Researcher: A lysine on a strand, close to two loop phenylalanines, marks the site on my target, a YbaK/aminoacyl-tRNA synthetase-associated domain-containing protein from Bacteroidales.

The target sequence is: MSKEFYTSEIMKGAPEEFRNEVQRMIYERLDEARIDYSRIESDPGVSMDDCLNIDRAFGIDTVKTILLTNRQKNRFWLYVTHARKPFITKEFGASLGIPRVSFADEQTMISVLGTPHGAATPFGLLRPEAADVTFVMDRDVAARDKIVITDGDPCGFIAISTNDLFRLIGRSPILIENPAEILPA

My starting minibinder, 93 residues long, is: SVVEELREYLKDAENRRRLRRFVASLSDEEKRELLEAFYDAAGGEPPKSRYVDDQLNAILLEVADEDGPVDLDPEAAEEVIREYEGLFRGPLR

The predicted pose of the binder on its target:
């Protein structure tokens, strides 16, 4: 099962070419705001083992970003948690005192966040289409100096100051506790 | 039924934790095969996502709950679980 998972060296500055419009928006907004960041390119991360390779490249544990919706599909939550913490939809709903949530499908992800599955990112909250999405993050993740998230493409990752991310988005997340143990690799 | 047995098993919090650890212990190939089977039974394809563990956990821990990640009735769920019985022998036995 083992294969070599490609990661580039850490780079500064935007890519010369963008793979999609969300990726373009993200780098343009970061550069306009003069926010420091670093980035890598990689093979697409499709497993927890793949995420460990991203962790190693930055020396920072990655997170996972999950778009959730209600039964009527008219409310959305973007949830950021440690990549290896289990996520259970009922426990999430209970933590927020809201009805049950489910994973948003790919068409919803594209319409709201502008990205396919595997590329969900808090940067998607910059989009007007995401104005009504509720931003949620684990308290321990929000307390970290830096966060590693996709750049809107499954093969691109950005390390950025957590506070700079919140300033860029223009809103801070609702903080919750996820008491689950981080699963071993 | 296997679904009823799984539901009964999951009433215990420790068994729910065991199921989560079981999912985490599957190989990437096993996780994707099982996830594909559940989505196929529901009439769809799984998303290409690095969050396969969470999707499987949602299906398996919510198998008796109509608000799971796929629109899957219990009979279809039972057929999938029986097809992959070998994977379930550890934590569910």

Modeller: That lysine is target K64, and the phenylalanines are F87 and F103. All the structures and outcomes here come from computation, and none has been checked by experiment. Each step makes replacements in the binder and is compared with the working design, the best so far.

Researcher: What about Q55Y, D67E and D71E together? Helical Q55 lies against target F103. In the following loop, D67 rests on target R100 and forms a salt bridge with R71, while binder D71 has no lasting contact.

Modeller: Predicted binding is improved, and all three enter the working design. Y55 stays on F103, E67 keeps its contacts and adds a backbone hydrogen bond to R100, and E71 remains free. Aromatic packing or glutamate's longer reach may help, but their contributions cannot be separated.

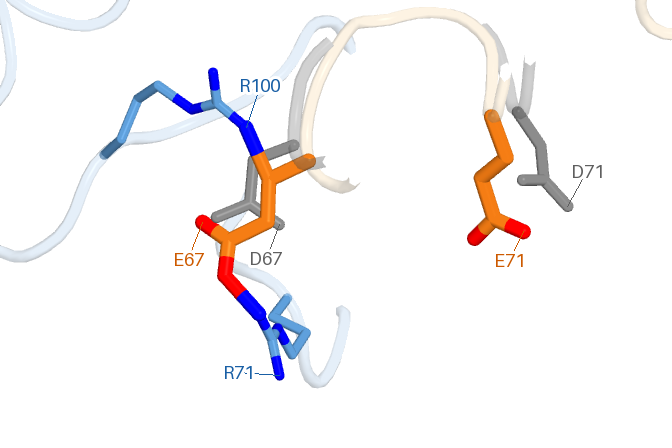
D67E and D71E with target R71 and R100; close-ups show old side chains in gray, new ones in orange and target residues in blue. Here and below, any dashes link polar atoms that lie close in one sampled model; the description keeps to bonds found in a majority of the models.

Researcher: And Y51T with G68E? Both are in loops, with Y51 nestled against target M48, C51 and K64, and G68 grazing R100.

Modeller: The pair ranks far lower, and no reliable bound arrangement emerges. Threonine may be too short to fill the tyrosine's place, or the loop may need glycine's flexibility.

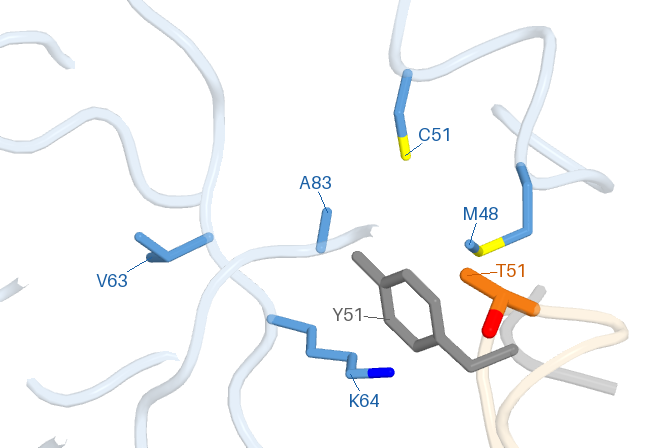
Y51T with target M48, C51, V63, K64 and A83.

Researcher: What does V70P do? This loop valine makes no consistent contact with the target.

Modeller: It is predicted to improve binding and is kept. P70 only brushes target R100, but binder P69 gains a backbone hydrogen bond to R100, E71 bonds to the backbone of target F103, and Y51 reaches target A83. Proline plausibly stiffens the loop in a shape that positions its neighbours.

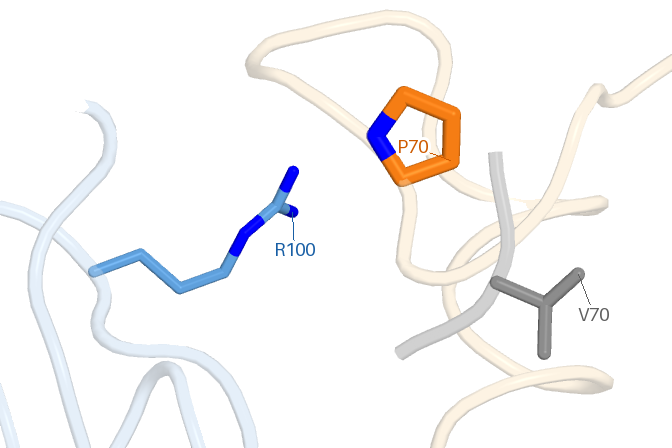
V70P with target R100.

Researcher: Suppose we make Y51Q and Y55Q. Y51 sits against target M48, C51, K64 and A83, while Y55 now both leans on F103 and hydrogen-bonds to H117.

Modeller: That is expected to reduce affinity sharply, and the binder's placement becomes uncertain. Glutamine can hydrogen-bond but lacks a broad ring for packing. Since the starting design manages with Q55, I suspect losing Y51 matters more, though it is not replaced alone.

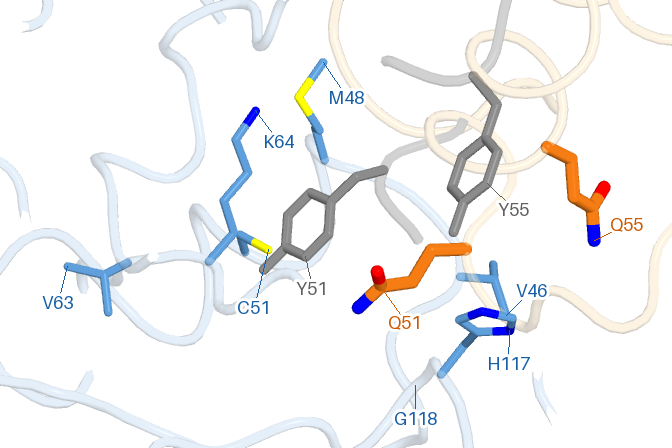
Y51Q and Y55Q with target residues including M48, C51, K64 and H117.

Researcher: How does D28S fare? From its helix, D28 touches and hydrogen-bonds to target S47, close to the like charge of target D49.

Modeller: Predicted binding is essentially unchanged, so D28 stays. Serine only skims S47 and D49, and binder E67 loses its backbone bond to R100. Relief from repulsion may offset the lost contacts.

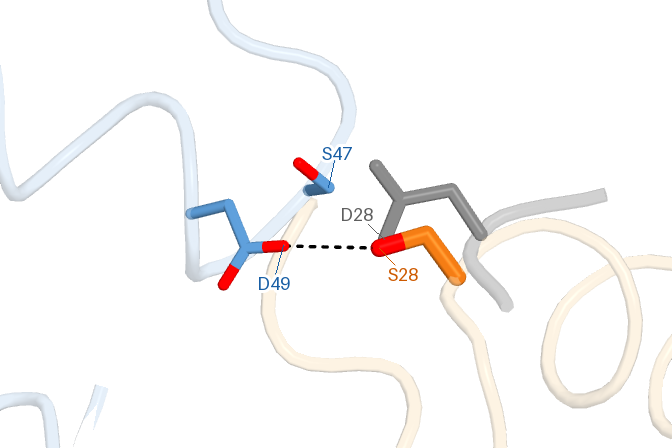
D28S with target S47 and D49.

Researcher: Consider the loop replacements P47D and R50T. P47 rests on target H117. R50 runs along target G45, V46, S47 and C51 and hydrogen-bonds to the backbone of G118.

Modeller: This variant underperforms badly in silico, with no trustworthy docking. Threonine probably cannot cover arginine's span, and aspartate gives up proline's ring. Either could be responsible.

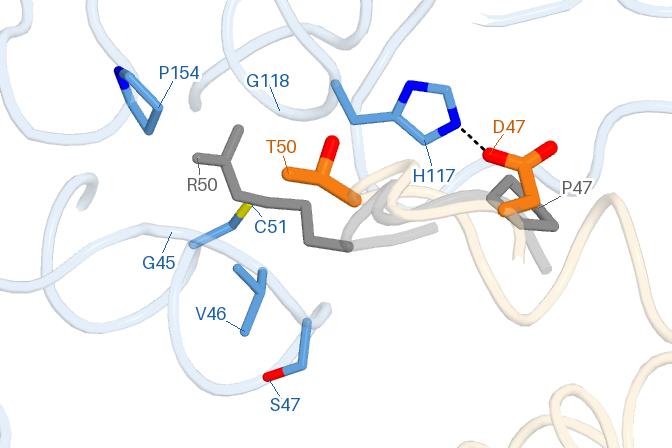
P47D and R50T with target residues including G45, V46, H117 and G118.

Researcher: And P47E alone, at that same contact with target H117?

Modeller: Predicted binding is greatly reduced, and the complex is poorly defined. This isolates position 47. Both acids tried here suggest that proline's rigidity or nonpolar surface matters, or that negative charge is unwelcome.

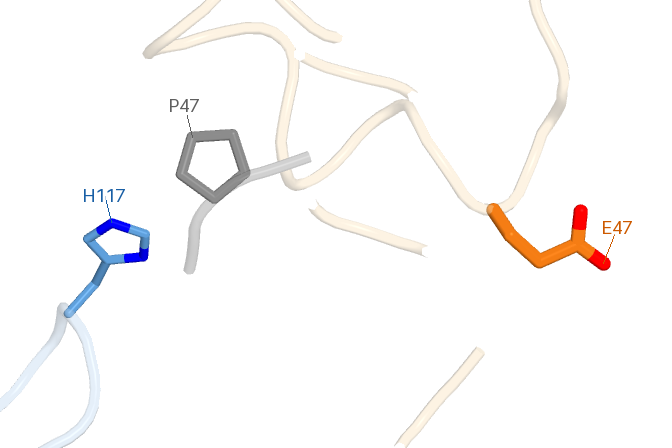
P47E with target H117.

Researcher: What happens with D54F? This helical aspartate forms a salt bridge with target K64, hydrogen-bonds to the backbone of F87, and lies against F87 and F103.

Modeller: It ranks far lower and yields no dependable complex. Despite the aromatic neighbours, the position seems to need a carboxylate: phenylalanine can neither balance the lysine's charge nor make the backbone bond.

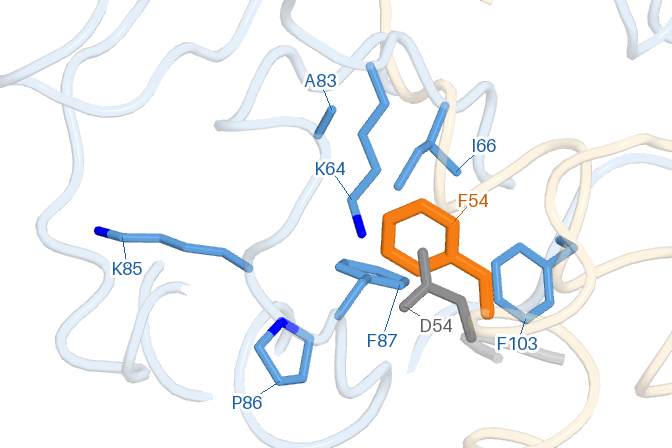
D54F with target residues including K64, F87 and F103.

Researcher: Take R21H, D54I and E62F, all in helices. R21 grazes target E181, D54 holds K64 and F87, and E62 lies against R100.

Modeller: Together they are predicted to impair binding severely, leaving the binder without a settled position. Isoleucine also lacks aspartate's polar interactions, which could be enough, although the other replacements may contribute.

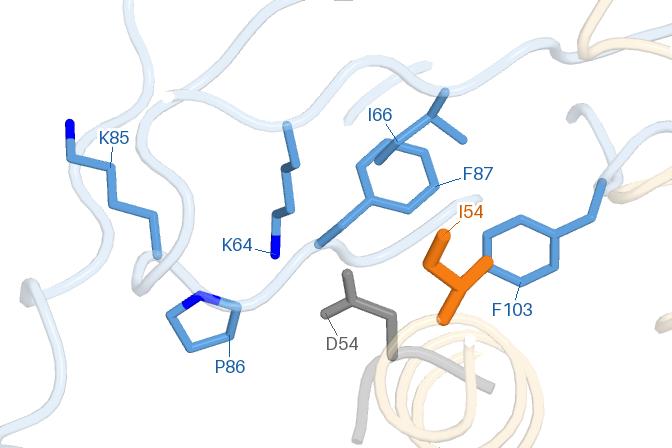
D54I with target residues including K64, I66, F87 and F103.

Researcher: How about D54W by itself, replacing that partner of target K64 and F87?

Modeller: The design underperforms by a wide margin in silico, with no credible binding arrangement. Three hydrophobic side chains of different sizes now point to the same inference: packing does not compensate for losing this charge pair and hydrogen bond.

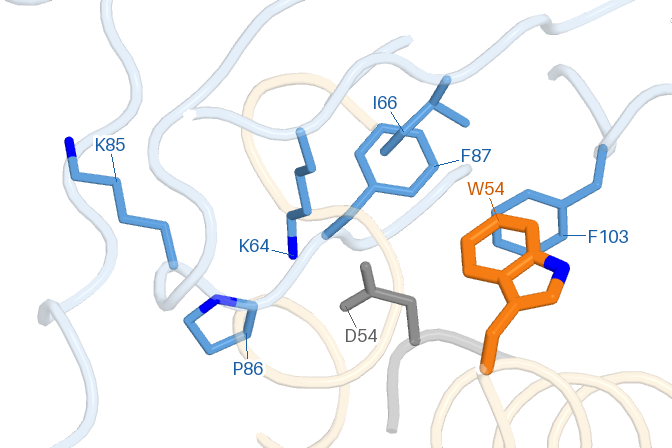
D54W with target residues including K64, F87 and F103.

Researcher: What of K48M with E67A, both in loops? K48 lightly touches target E106, H117 and G118, and E67 has a backbone hydrogen bond to R100.

Modeller: They are expected to reduce affinity greatly. M48 of the binder still brushes H117 and G118, but A67 disengages. Binder D65 loses its salt bridge to target K90, G68 its backbone bond to R100, and D53 its contact with target M48. The acidic loop may loosen, and lysine's charge near E106 may also matter.

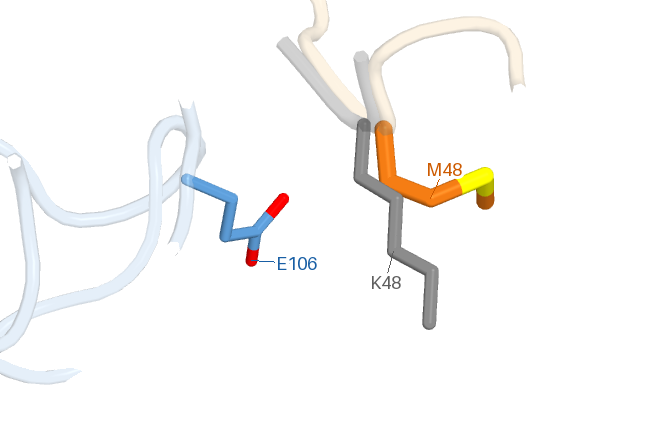
K48M with target E106.

Researcher: And K48T, Y55M and G68D? K48 has those light contacts, Y55 meets target F103 and H117, and G68 bonds through its backbone to R100.

Modeller: The combination ranks much lower, and its placement is unreliable. It removes a positive charge, an aromatic ring and a flexible glycine at once, so the cause is unresolved.

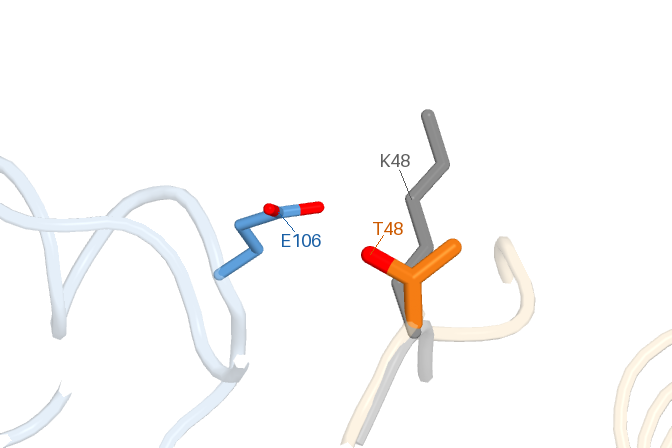
K48T with target E106.

Researcher: What is predicted for E85A, in a binder helix with no persistent target contact?

Modeller: It outperforms the working design in silico and is carried forward. A85 makes no steady contact either, so the interface offers no explanation. Alanine's liking for helices is one possibility.

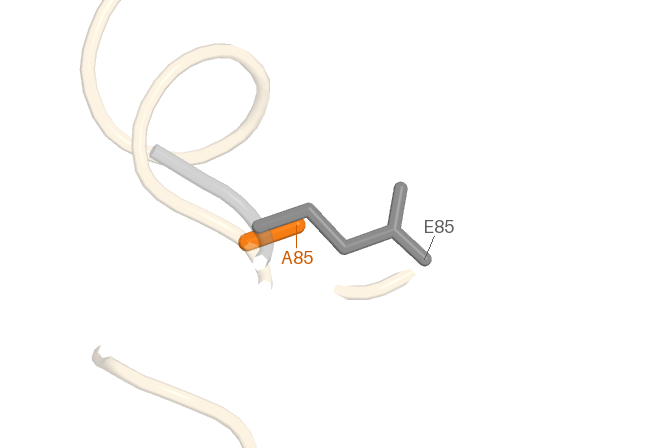
E85A, with no target residue near enough to be drawn.

Researcher: How do E62D, E67L and P69L compare? E62 lies against target R100 in a salt bridge, E67 just brushes it, and P69 bonds to it through the backbone while resting on target R71.

Modeller: Predicted binding is reduced, so these are dropped. D62 keeps the salt bridge but not the packing, neither leucine holds a contact, and binder G68 loses its bond to R100. Leucines probably suit this charged, polar patch poorly, though the shorter acid may share the blame.

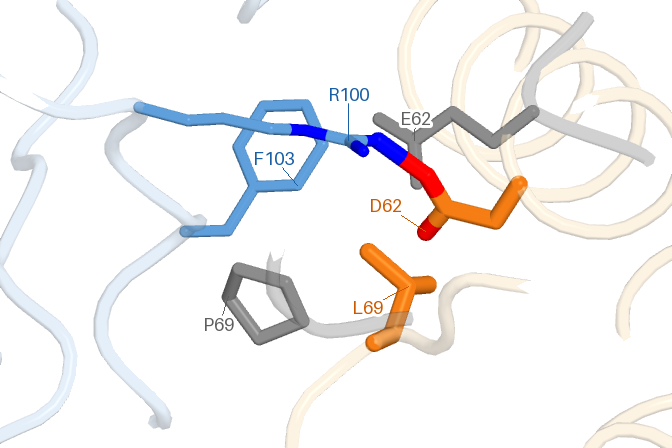
P69L and E62D with target R100 and F103.

Researcher: And S1D with D28E? Terminal S1 has no regular target contact, and D28 hydrogen-bonds to target S47 near D49.

Modeller: The pair is expected to enhance affinity, and both are kept. D1 stays free, while E28 rests on S47 without the hydrogen bond and remains near D49. Binder R50 gains a bond to the backbone of target G45 and leaves C51. That shift might help, but the contacts do not clearly explain the gain.

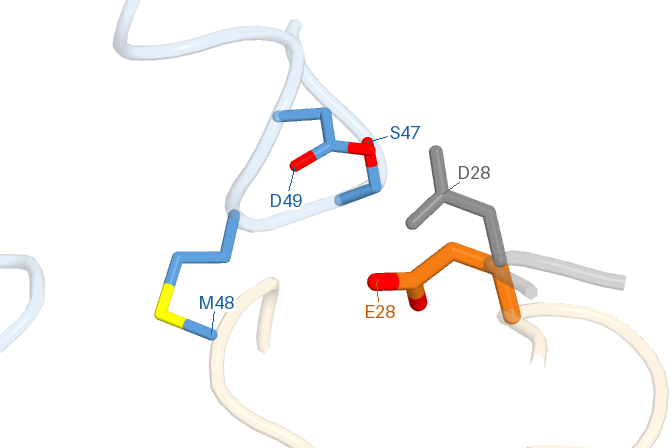
D28E with target S47, M48 and D49.

Researcher: Which design is best overall?

Modeller: This latest working design, carrying S1D, D28E, Q55Y, D67E, V70P, D71E and E85A. It ranks far higher than the start, with a confidently predicted interface.

Its sequence is: DVVEELREYLKDAENRRRLRRFVASLSEEEKRELLEAFYDAAGGEPPKSRYVDDYLNAILLEVADEEGPPELDPEAAEEVIREYAGLFRGPLR

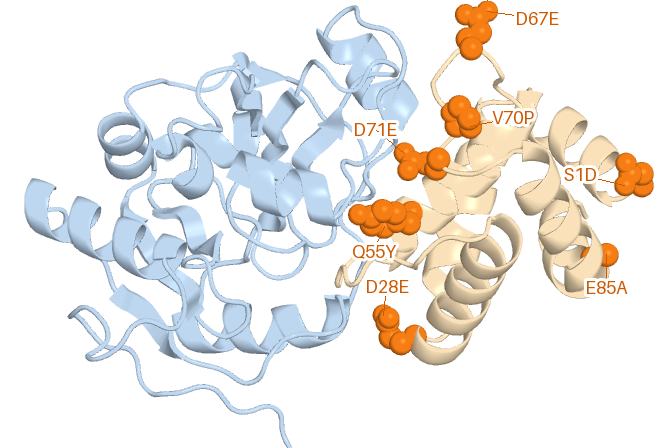
The final complex, with the target pale blue, the binder pale orange and side chains that differ from the start as orange spheres.

Researcher: So what does this target want from a binder?

Modeller: The predictions favor aspartate at binder 54, pairing with target K64 and the F87 backbone, and proline at 47 against target H117. Single replacements support both. With less certainty, since they change only in combinations, they favor a long arginine at 50 reaching target backbone at G45 and G118, tyrosine at 51 against target M48 and K64, and tyrosine at 55 against F103.

Around target K90 and R100, they favor acids at binder 62, 65 and 67, followed by G68, P69 and P70, a loop that offers backbone hydrogen bonds. Binder R20 pairs with target E91 and L61 covers I88, although neither is varied. The predictions argue against hydrophobic residues at 54, acids at 47 and, more tentatively, losing the ring at 51 or replacing E67, G68 or P69.